Target: F-box associated domain-containing protein from Brassica, possibly a single domain of it.

Target sequence: MFEFSCVIENVRYYYGDKGFLWYDEKLKDWRTINGLGLLVRHCRGGSGKIEMADYSGKLLMIWDKYKQYKHHPEKKIWCALIAFEKRNNDDEVWGKVEWANIVRTVPNSCVLLRSEIQAV

Starting nanobody (VHH), numbered sequentially along the chain: QVQLQESGGGLVQAGGSLRLSCAASGRTFSILNMAWFRQTPGKEREFVAAINWSSGNTLYADSVKGRLTISRGNAKNTVSLQMNVLKPDDTAVYYCAAVVIIDDDFVDYWGQGTQVTVSS

A model of the two together, with the target as the first chain:
């Protein structure tokens, strides 16, 4: 079973149909992370599979994005580092993309591998 | 549109040092981050280091940590890669890259590359 989730500094994060969410222990419910709408749009341009990891209190993530050319045989593998900040007395979580880059160009048939996160 | 120009490559003995520079021009106000990548013949481009344009926060590949340092250059809109204790394995073409945010998307720009050759 593939889960698009990780724990960073004791906070649970999830990526899915509604974008990025954090688990609010007070409400016992998942809540939307603000500030990442651009990243969500970009991530939806590929297979929909992502990899997530804790990198020194920040989210390191890898995703694929298809090139817009019709019948293009290759896709781009992107990596980003996302910082999180709690605001409004810990009632909100905000995310900011600190860094993003293409890290590989691969055939469209390739699947993401956890090893690409470690190579960053 | 962003244009990138690398300089500072060359031949150096193992254990030596080089300083690469990359000058950005054009619409530089929308740069999210700059980065250095490197490539040897027959291999994919490999991430080396990145620096966030506004904060100055840096990220390094494990293979270069402690030996290579990315920083903002002395001139406006430049970044540098200080390369110390060079090894033959560091021989590659080094590319400067920039990522900008345009129309809710990440767009990448690349320089032409500069050759670094480290002899034993």
């Amino acid at each position: 079973m593939f889960e698009f989730s990780c724990v960073i500094e004791n906070v649970r994060y999830y990526y899915g149909d509604k974008g990025f969410l954090w688990y609010d222990e007070k409400l016992k419910d998942w809540r939307t992370i603000n500030g990442l709408g651009l990243l969500v749009r970009h991530c939806r341009g590929g297979s929909g599979k992502i990899e997530m990891a804790d990198y020194s209190g920040k989210l390191l993530m890898i995703w694929d994005k298809y090139k817009q050319y019709k019948h293009h045989p290759e896709k781009k593998i992107w990596c980003a580092l996302i910082a999180f900040e709690k605001r409004n007395n810990d009632d909100e979580v905000w995310g900011k993309v600190e860094w993003a880059n293409i890290v590989r160009t691969v055939p469209n048939s390739c699947v993401l591998l956890r090893s690409e996160i470690q190579a960053v | 549109q962003v244009q990138l120009q690398e300089s500072g490559g060359g031949l150096v003995q193992a254990g030596g040092s080089l300083r690469l520079s990359c000058a950005a021009s054009g619409r530089t106000f929308s740069i999210l981050n700059m980065a250095w990548f490197r490539q040897t013949p027959g291999k994919e481009r490999e991430f080396v280091a990145a620096i966030n344009w506004s904060s100055g926060n840096t990220l390094y590949a494990d293979s270069v940590k402690g030996r290579l340092t990315i920083s903002r250059g002395n001139a406006k809109n430049t970044v540098s890669l200080q390369m110390n204790v060079l090894k033959p394995d560091d021989t590659a073409v080094y590319y400067c890259a920039a990522v900008v945010i345009i129309d809710d998307d990440f767009v990448d720009y690349w320089g032409q590359g500069t050759q670094v050759t480290v002899s034993s």

All structures and binding effects described here come from prediction, not measurement.

## Mutant 1

Val99Leu/Asp105Phe changes two residues in the binder's CDR3. Val99 packs against target Trp78 and Asn101, while Asp105 hydrogen-bonds to target His42 and pairs with Lys65. The model predicts greatly impaired binding, with no reliable placement on the target. Crowding at 99 or lost polar bonds at 105 could be responsible. The starting sequence remains the working design.

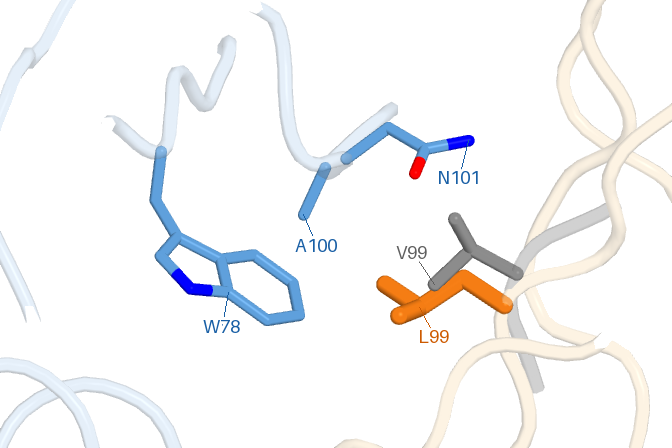
Val99Leu beside target Trp78, Ala100 and Asn101, with the old side chain gray, the new one orange and target residues blue. Only one of the repeated predictions is pictured each time, with dashes for its possible hydrogen bonds; the description keeps to bonds found in a majority of the models.

## Mutant 2

Ile102Ala/Phe106Trp/Asp108Asn also alters CDR3. Binder Ile102 has no steady partner, and Phe106 sits among target Leu38, Leu39, His42, Trp63, Trp78 and Val97. Asp108 pairs with target Lys76 and rests on the target's own Ile102.

On this prediction, binding would be stronger, and the mutant becomes the working design. Trp106 exchanges target Leu38 for Ala100. Asn108 gives up the salt bridge but adds packing on target Trp78 and hydrogen bonds to Asn101 and the Ile102 backbone. A larger ring and an amide that can donate hydrogen bonds may both help, though neither is tested alone.

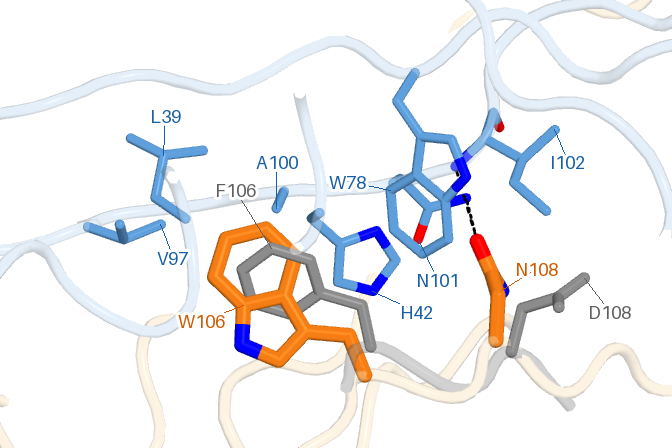
Phe106Trp and Asp108Asn with target Leu39, His42, Trp78, Val97, Ala100, Asn101 and Ile102.

## Mutant 3

Leu59Ile/Asp104Arg replaces a CDR2 leucine lying on target Leu81 and Trp99, and a CDR3 aspartate that grazes target Leu38 and Arg41. The modelled interface is about as stable as before, so neither swap is kept. Ile59 preserves the packing. Arg104 makes a backbone hydrogen bond with target Arg41 but brings two positive charges together, effects that may cancel.

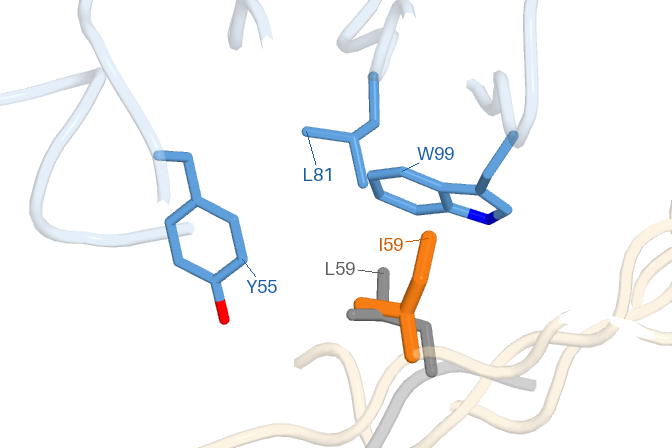
Leu59Ile with target Tyr55, Leu81 and Trp99.

## Mutant 4

Asn33Thr/Ala50Tyr affects two binder residues touching target Trp99, in CDR1 and CDR2. Asn33 also hydrogen-bonds to the backbone of target Ala100. Predicted affinity falls sharply, and the pair is dropped. The complex is too uncertain to show contacts, but a tyrosine ring may not fit where alanine's methyl meets the tryptophan.

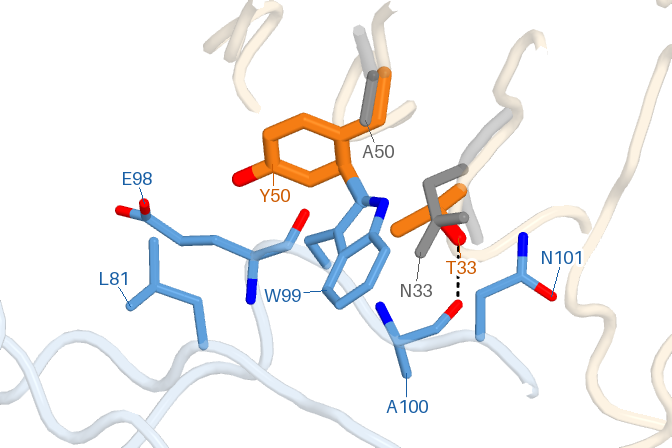
Asn33Thr and Ala50Tyr with target Leu81 and residues Glu98 to Asn101.

## Mutant 5

Asn52Gly/Ser55Asp lies in CDR2, where Asn52 hydrogen-bonds to the backbone of target Glu98 and Ser55 just reaches target Lys96. Once these swaps are made, the computed interaction is badly undermined, and they are discarded. Gly52 loses the hydrogen bond, and binder Phe47 comes off target Trp99. Asp55 forms a salt bridge with target Lys96 but also presses against the like-charged Glu98, which probably offsets that gain.

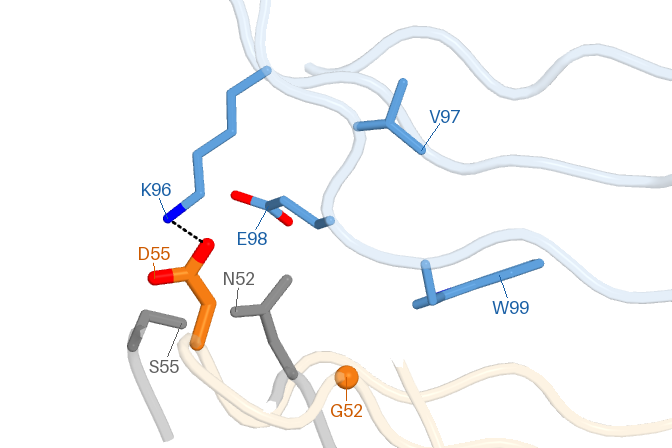
Asn52Gly and Ser55Asp along target Lys96 to Trp99.

## Mutant 6

Leu32Phe/Ala35Val/Val99Ala enlarges two CDR1 residues and trims one in CDR3. Leu32 brushes target Val97 and Ala100, Ala35 brushes target Trp99 and Asn101, and Val99 packs on target Trp78 and Asn101. In silico, this looks like a major downgrade, without a dependable binding mode, and it is set aside. Lost packing at 99 or crowding in CDR1 might explain it.

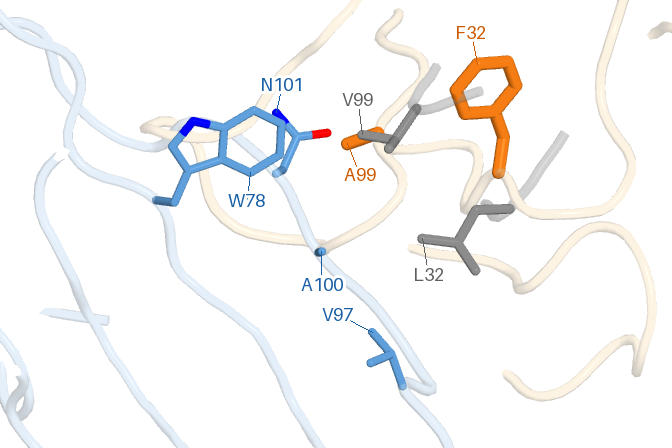
Val99Ala and Leu32Phe, overlaid on the working design's pose, with target Trp78, Val97, Ala100 and Asn101.

## Mutant 7

Asn52Gly/Ile101Val/Asp105Ile replaces the binder residues that contact the target's Glu98 backbone, Leu38 and His42, respectively. The model again predicts severely impaired binding, leaving the working design unchanged. Both hydrogen bonds, to Glu98 and His42, disappear, and Val101 hardly reaches Leu38. New contacts from binder Asn57 and Leu59 apparently cannot cover these losses.

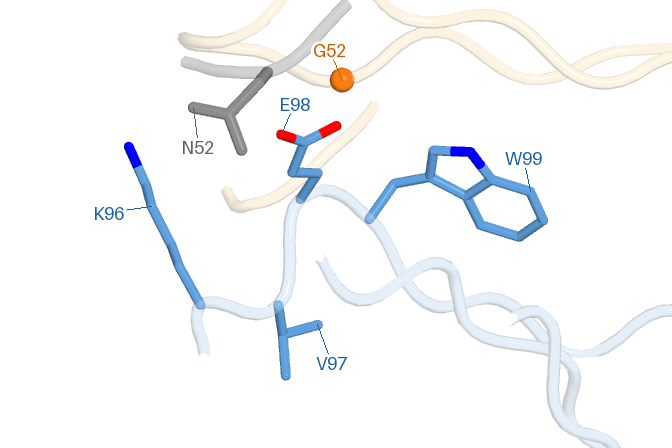
Asn52Gly beside target Lys96 to Trp99.

## Mutant 8

Ser55Leu/Ala97Leu adds bulk in CDR2 and CDR3, at residues only lightly touching target Lys96 and Asn101, respectively. Predicted binding would be much weaker, with no convincing complex, so both are rejected. Light contact need not mean spare room: binder position 97 may be too confined for leucine, which is also a poor chemical match for the lysine near 55.

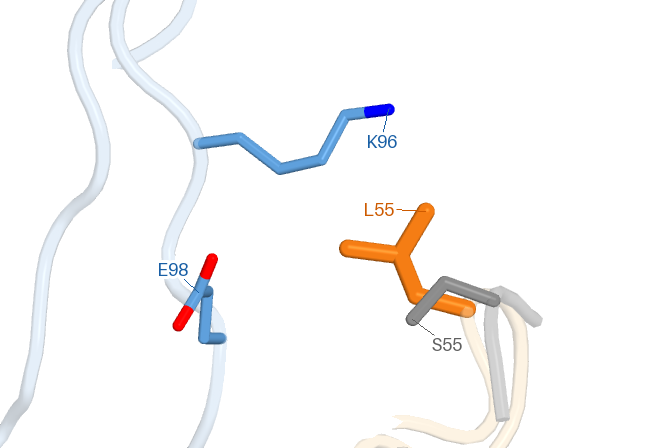
Ser55Leu near target Lys96 and Glu98.

## Mutant 9

Ala50Ile/Val99Phe enlarges the binder side chains resting on target Trp99 and on target Trp78 and Asn101, respectively. The computed interface is far less stable, and the swaps are not kept. No trustworthy arrangement emerges. Bigger hydrophobic groups could hold the surfaces apart where small ones already make contact.

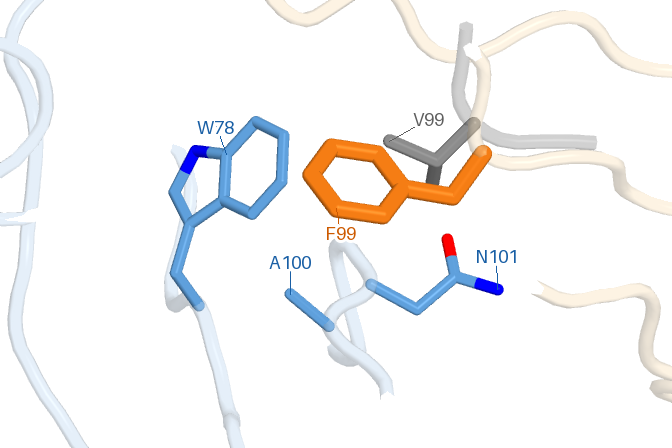
Val99Phe with target Trp78, Ala100 and Asn101.

## Mutant 10

Leu32Phe/Asp104Gly changes two marginal binder contacts, Leu32 near target Val97 and Ala100, and Asp104 near target Leu38 and Arg41. Predicted affinity rises, making this the working design.

Phe32 packs on target Val97 and binder Trp110 gains target Ile102, although binder Ser54 and Asp105 each lose a hydrogen bond. Gly104 remains peripheral. The ring's longer reach or glycine's flexibility may account for the gain. Phe32's fit here suggests that mutant 6 suffered from its other swaps.

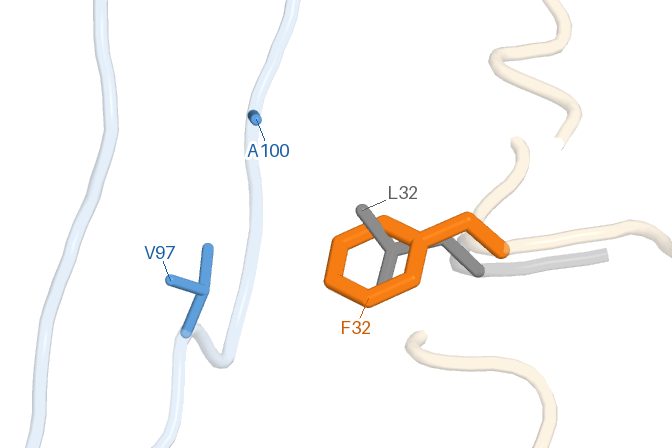
Leu32Phe with target Val97 and Ala100.

## Mutant 11

Ser55Lys/Asn108Thr replaces the binder serine near target Lys96 and the asparagine engaging target Trp78, Asn101 and Ile102. The modelled interaction is heavily undermined, and the mutant is dropped. Thr108 loses the hydrogen bonds and retains only glancing contact, while Lys55 sits near the equally positive target Lys96. Binder Val99 also leaves target Trp78. Lost bonds and repulsion probably both contribute.

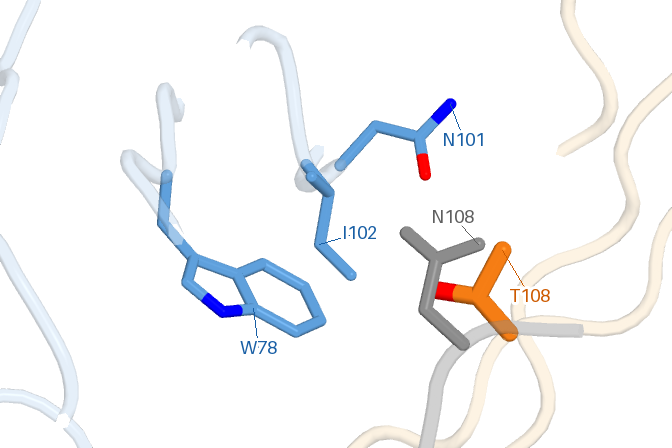
Asn108Thr with target Trp78, Asn101 and Ile102.

## Mutant 12

Gly104Asp/Trp106Phe/Asn108Asp restores three starting CDR3 residues. Gly104 skims target Leu38 and Arg41, Trp106 occupies the hydrophobic site around target Trp63 and Trp78, and Asn108 bonds to target Asn101 and Ile102.

Computationally, this is a large downgrade, and it is not adopted. Phe106 lacks tryptophan's contacts with target Leu39, Trp63 and Val97, and Asp108 lacks the amide's hydrogen bonds. Asp104 and Asp108 pair with target Arg41 and Lys76, respectively, but these salt bridges appear to be poor compensation.

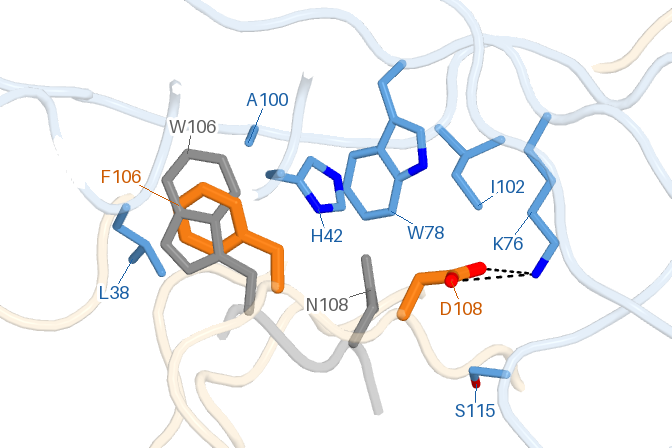
Trp106Phe and Asn108Asp with target Leu38, His42, Lys76, Trp78, Ala100, Ile102 and Ser115.

## Mutant 13

Ala35Ser/Leu59Ser introduces two hydroxyls into the binder. Ala35 lies at the edge of contact with target Trp99 and Asn101, and Leu59 packs on target Leu81 and Trp99. The model predicts improved binding, and this becomes the working design.

Ser35 hydrogen-bonds to target Asn101 while adding little bulk. Ser59 gives up its packing, but binder Asn52, Asn57 and Asp62 gain hydrogen bonds to the target's Val97 backbone, Glu98 and Tyr55, respectively. The smaller residue at 59 may let CDR2 settle closer, though the swaps' contributions cannot be separated.

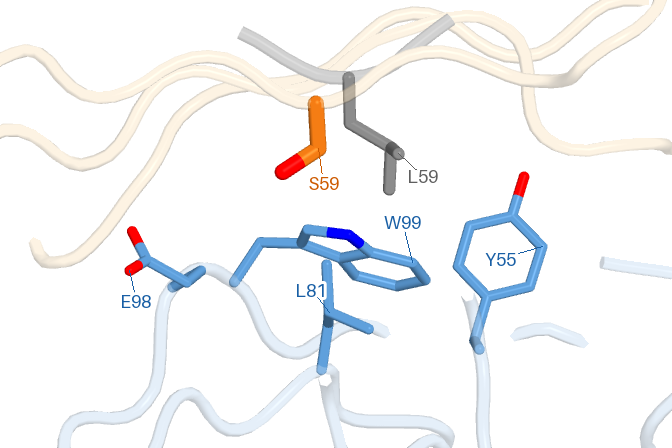
Leu59Ser with target Tyr55, Leu81, Glu98 and Trp99.

## Mutant 14

Asp105Leu/Asn108Phe makes two CDR3 positions hydrophobic. In the working design, Asp105 bonds to target His42 and Lys65, and Asn108 to target Asn101 and the Ile102 backbone. On this prediction, binding would be far weaker, so the pair is discarded. The model cannot place the binder with confidence, plausibly because neither new side chain can supply those polar bonds.

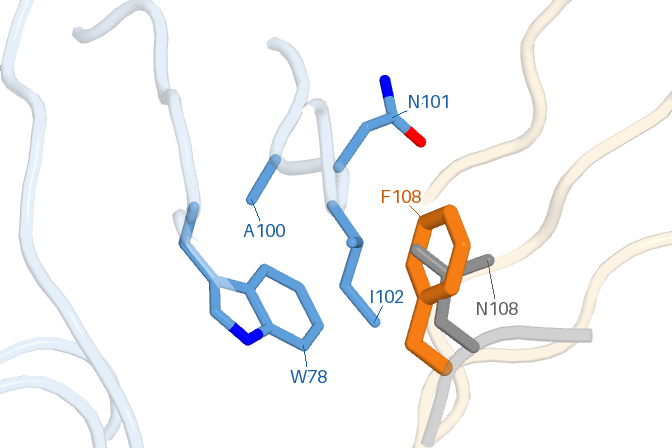
Asn108Phe with target Trp78, Ala100, Asn101 and Ile102.

## Mutant 15

Asn52His/Val99Gln/Gly104Met lengthens three binder residues. Asn52 bonds to the backbone of target Val97 and Glu98, Val99 sits against target Trp78 and Asn101, and Gly104 is just within reach of target Leu38 and Arg41. The predicted interface is much less stable, with no settled orientation, and nothing carries forward. Histidine may miss asparagine's bonding geometry, and glutamine may be too long and polar for valine's site.

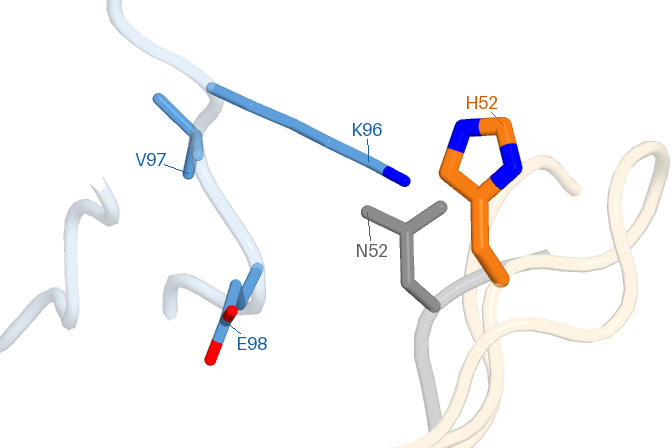
Asn52His with target Lys96, Val97 and Glu98.

## Mutant 16

Asn33Thr/Asn57Lys replaces the CDR1 asparagine contacting target Trp99 and Ala100, and the CDR2 asparagine hydrogen-bonded to target Glu98. Computed affinity drops steeply, and the working design stands.

Thr33 keeps both contacts, which hints that Ala50Tyr was the greater problem in mutant 4. Lys57 still touches target Glu98 but loses the hydrogen bond and approaches target Lys58, a likely source of repulsion. Binder Ser35 also loses its bond to target Asn101, so Thr33 cannot be assumed harmless.

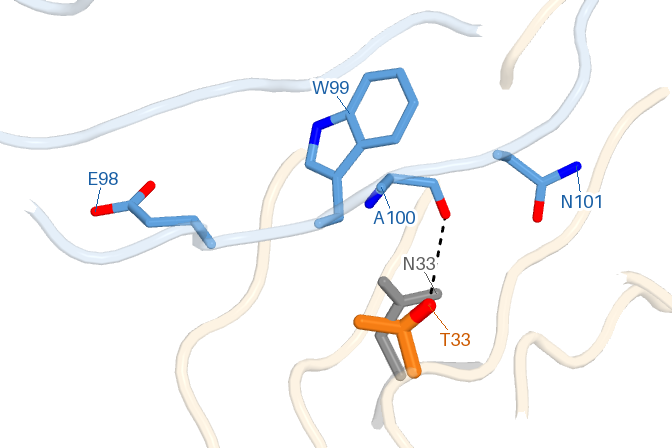
Asn33Thr beside target Glu98 to Asn101.

## Mutant 17

Asn57Ser/Asn108Asp changes the binder amides that bond to target Glu98 and to target Asn101 and Ile102, respectively. The predicted interaction is greatly weakened, and both swaps are dropped. Ser57 makes no lasting contact. Asp108 again trades hydrogen bonds for a salt bridge with target Lys76, and binder Asp105 loses its bond to target His42. Serine is probably too short, and aspartate cannot donate hydrogen bonds as asparagine does.

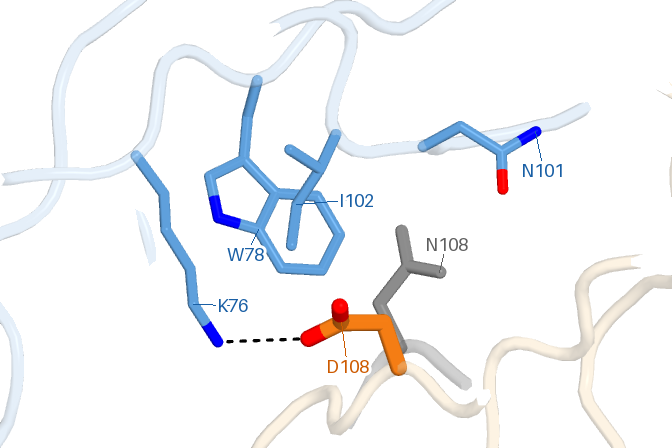
Asn108Asp with target Lys76, Trp78, Asn101 and Ile102.

## Mutant 18

Phe32Leu/Ser35Arg/Val99Leu alters the binder's packing on target Val97, its hydrogen bond to target Asn101, and its packing on target Trp78 and Asn101, respectively. In silico, this looks like a severe downgrade with no credible docking, and it is rejected. Positions 35 and 99 both face target Asn101, so enlarging them together may overcrowd that spot.

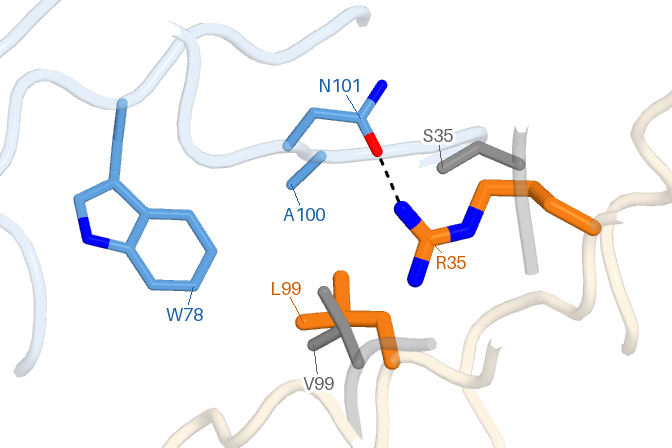
Val99Leu and Ser35Arg with target Trp78, Ala100 and Asn101.

## Final design

Mutant 13 is the best design overall, with a confidently modelled interface and far better predicted binding than the start. It carries Leu32Phe/Ala35Ser/Leu59Ser/Ile102Ala/Asp104Gly/Phe106Trp/Asp108Asn.

Final sequence: QVQLQESGGGLVQAGGSLRLSCAASGRTFSIFNMSWFRQTPGKEREFVAAINWSSGNTSYADSVKGRLTISRGNAKNTVSLQMNVLKPDDTAVYYCAAVVIADGDWVNYWGQGTQVTVSS

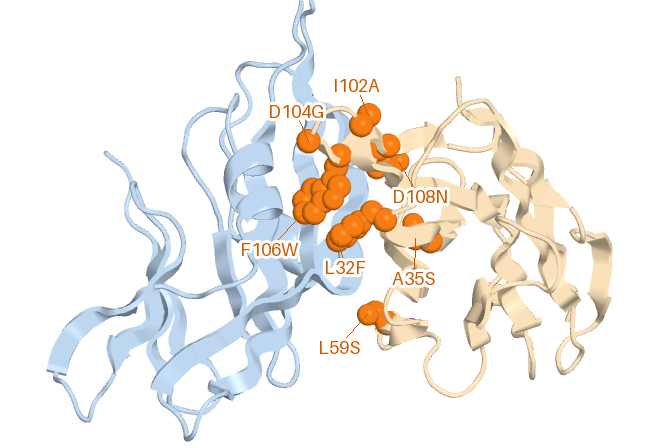
The final complex, with the target pale blue, the binder pale orange and side chains that differ from the start as orange spheres.

## What the target wants

Every mutant combines swaps, so preferences at single positions are inferences. The predictions favor a large aromatic, tryptophan, at binder position 106, between the target's helical Leu38, Leu39 and His42 and its Trp63, Trp78, Val97 and Ala100. Hydrophobic support comes from binder Phe32 on target Val97, Ile101 on target Leu38, and the framework's Phe37 and Phe47 on target Val103 and Trp99.

Along the target strand from Val97 to Ile102, the predictions favor compact hydrogen-bonding side chains: asparagine at binder positions 33, 52, 57 and 108, and serine at 35. Binder Asp105 suits target His42 and Lys65. Small residues are favored at binder positions 59 and 104, and valine at 99, where every mutant with a replacement, larger or smaller, loses a reliable modelled complex.

The predictions argue against bulk at binder positions 35, 50 and 97, hydrophobic residues at 105 or 108, and charge at 55 or 57, where like-charged target residues lie nearby. Above all at 108, they favor keeping the amide's hydrogen bonds over trading them for a salt bridge.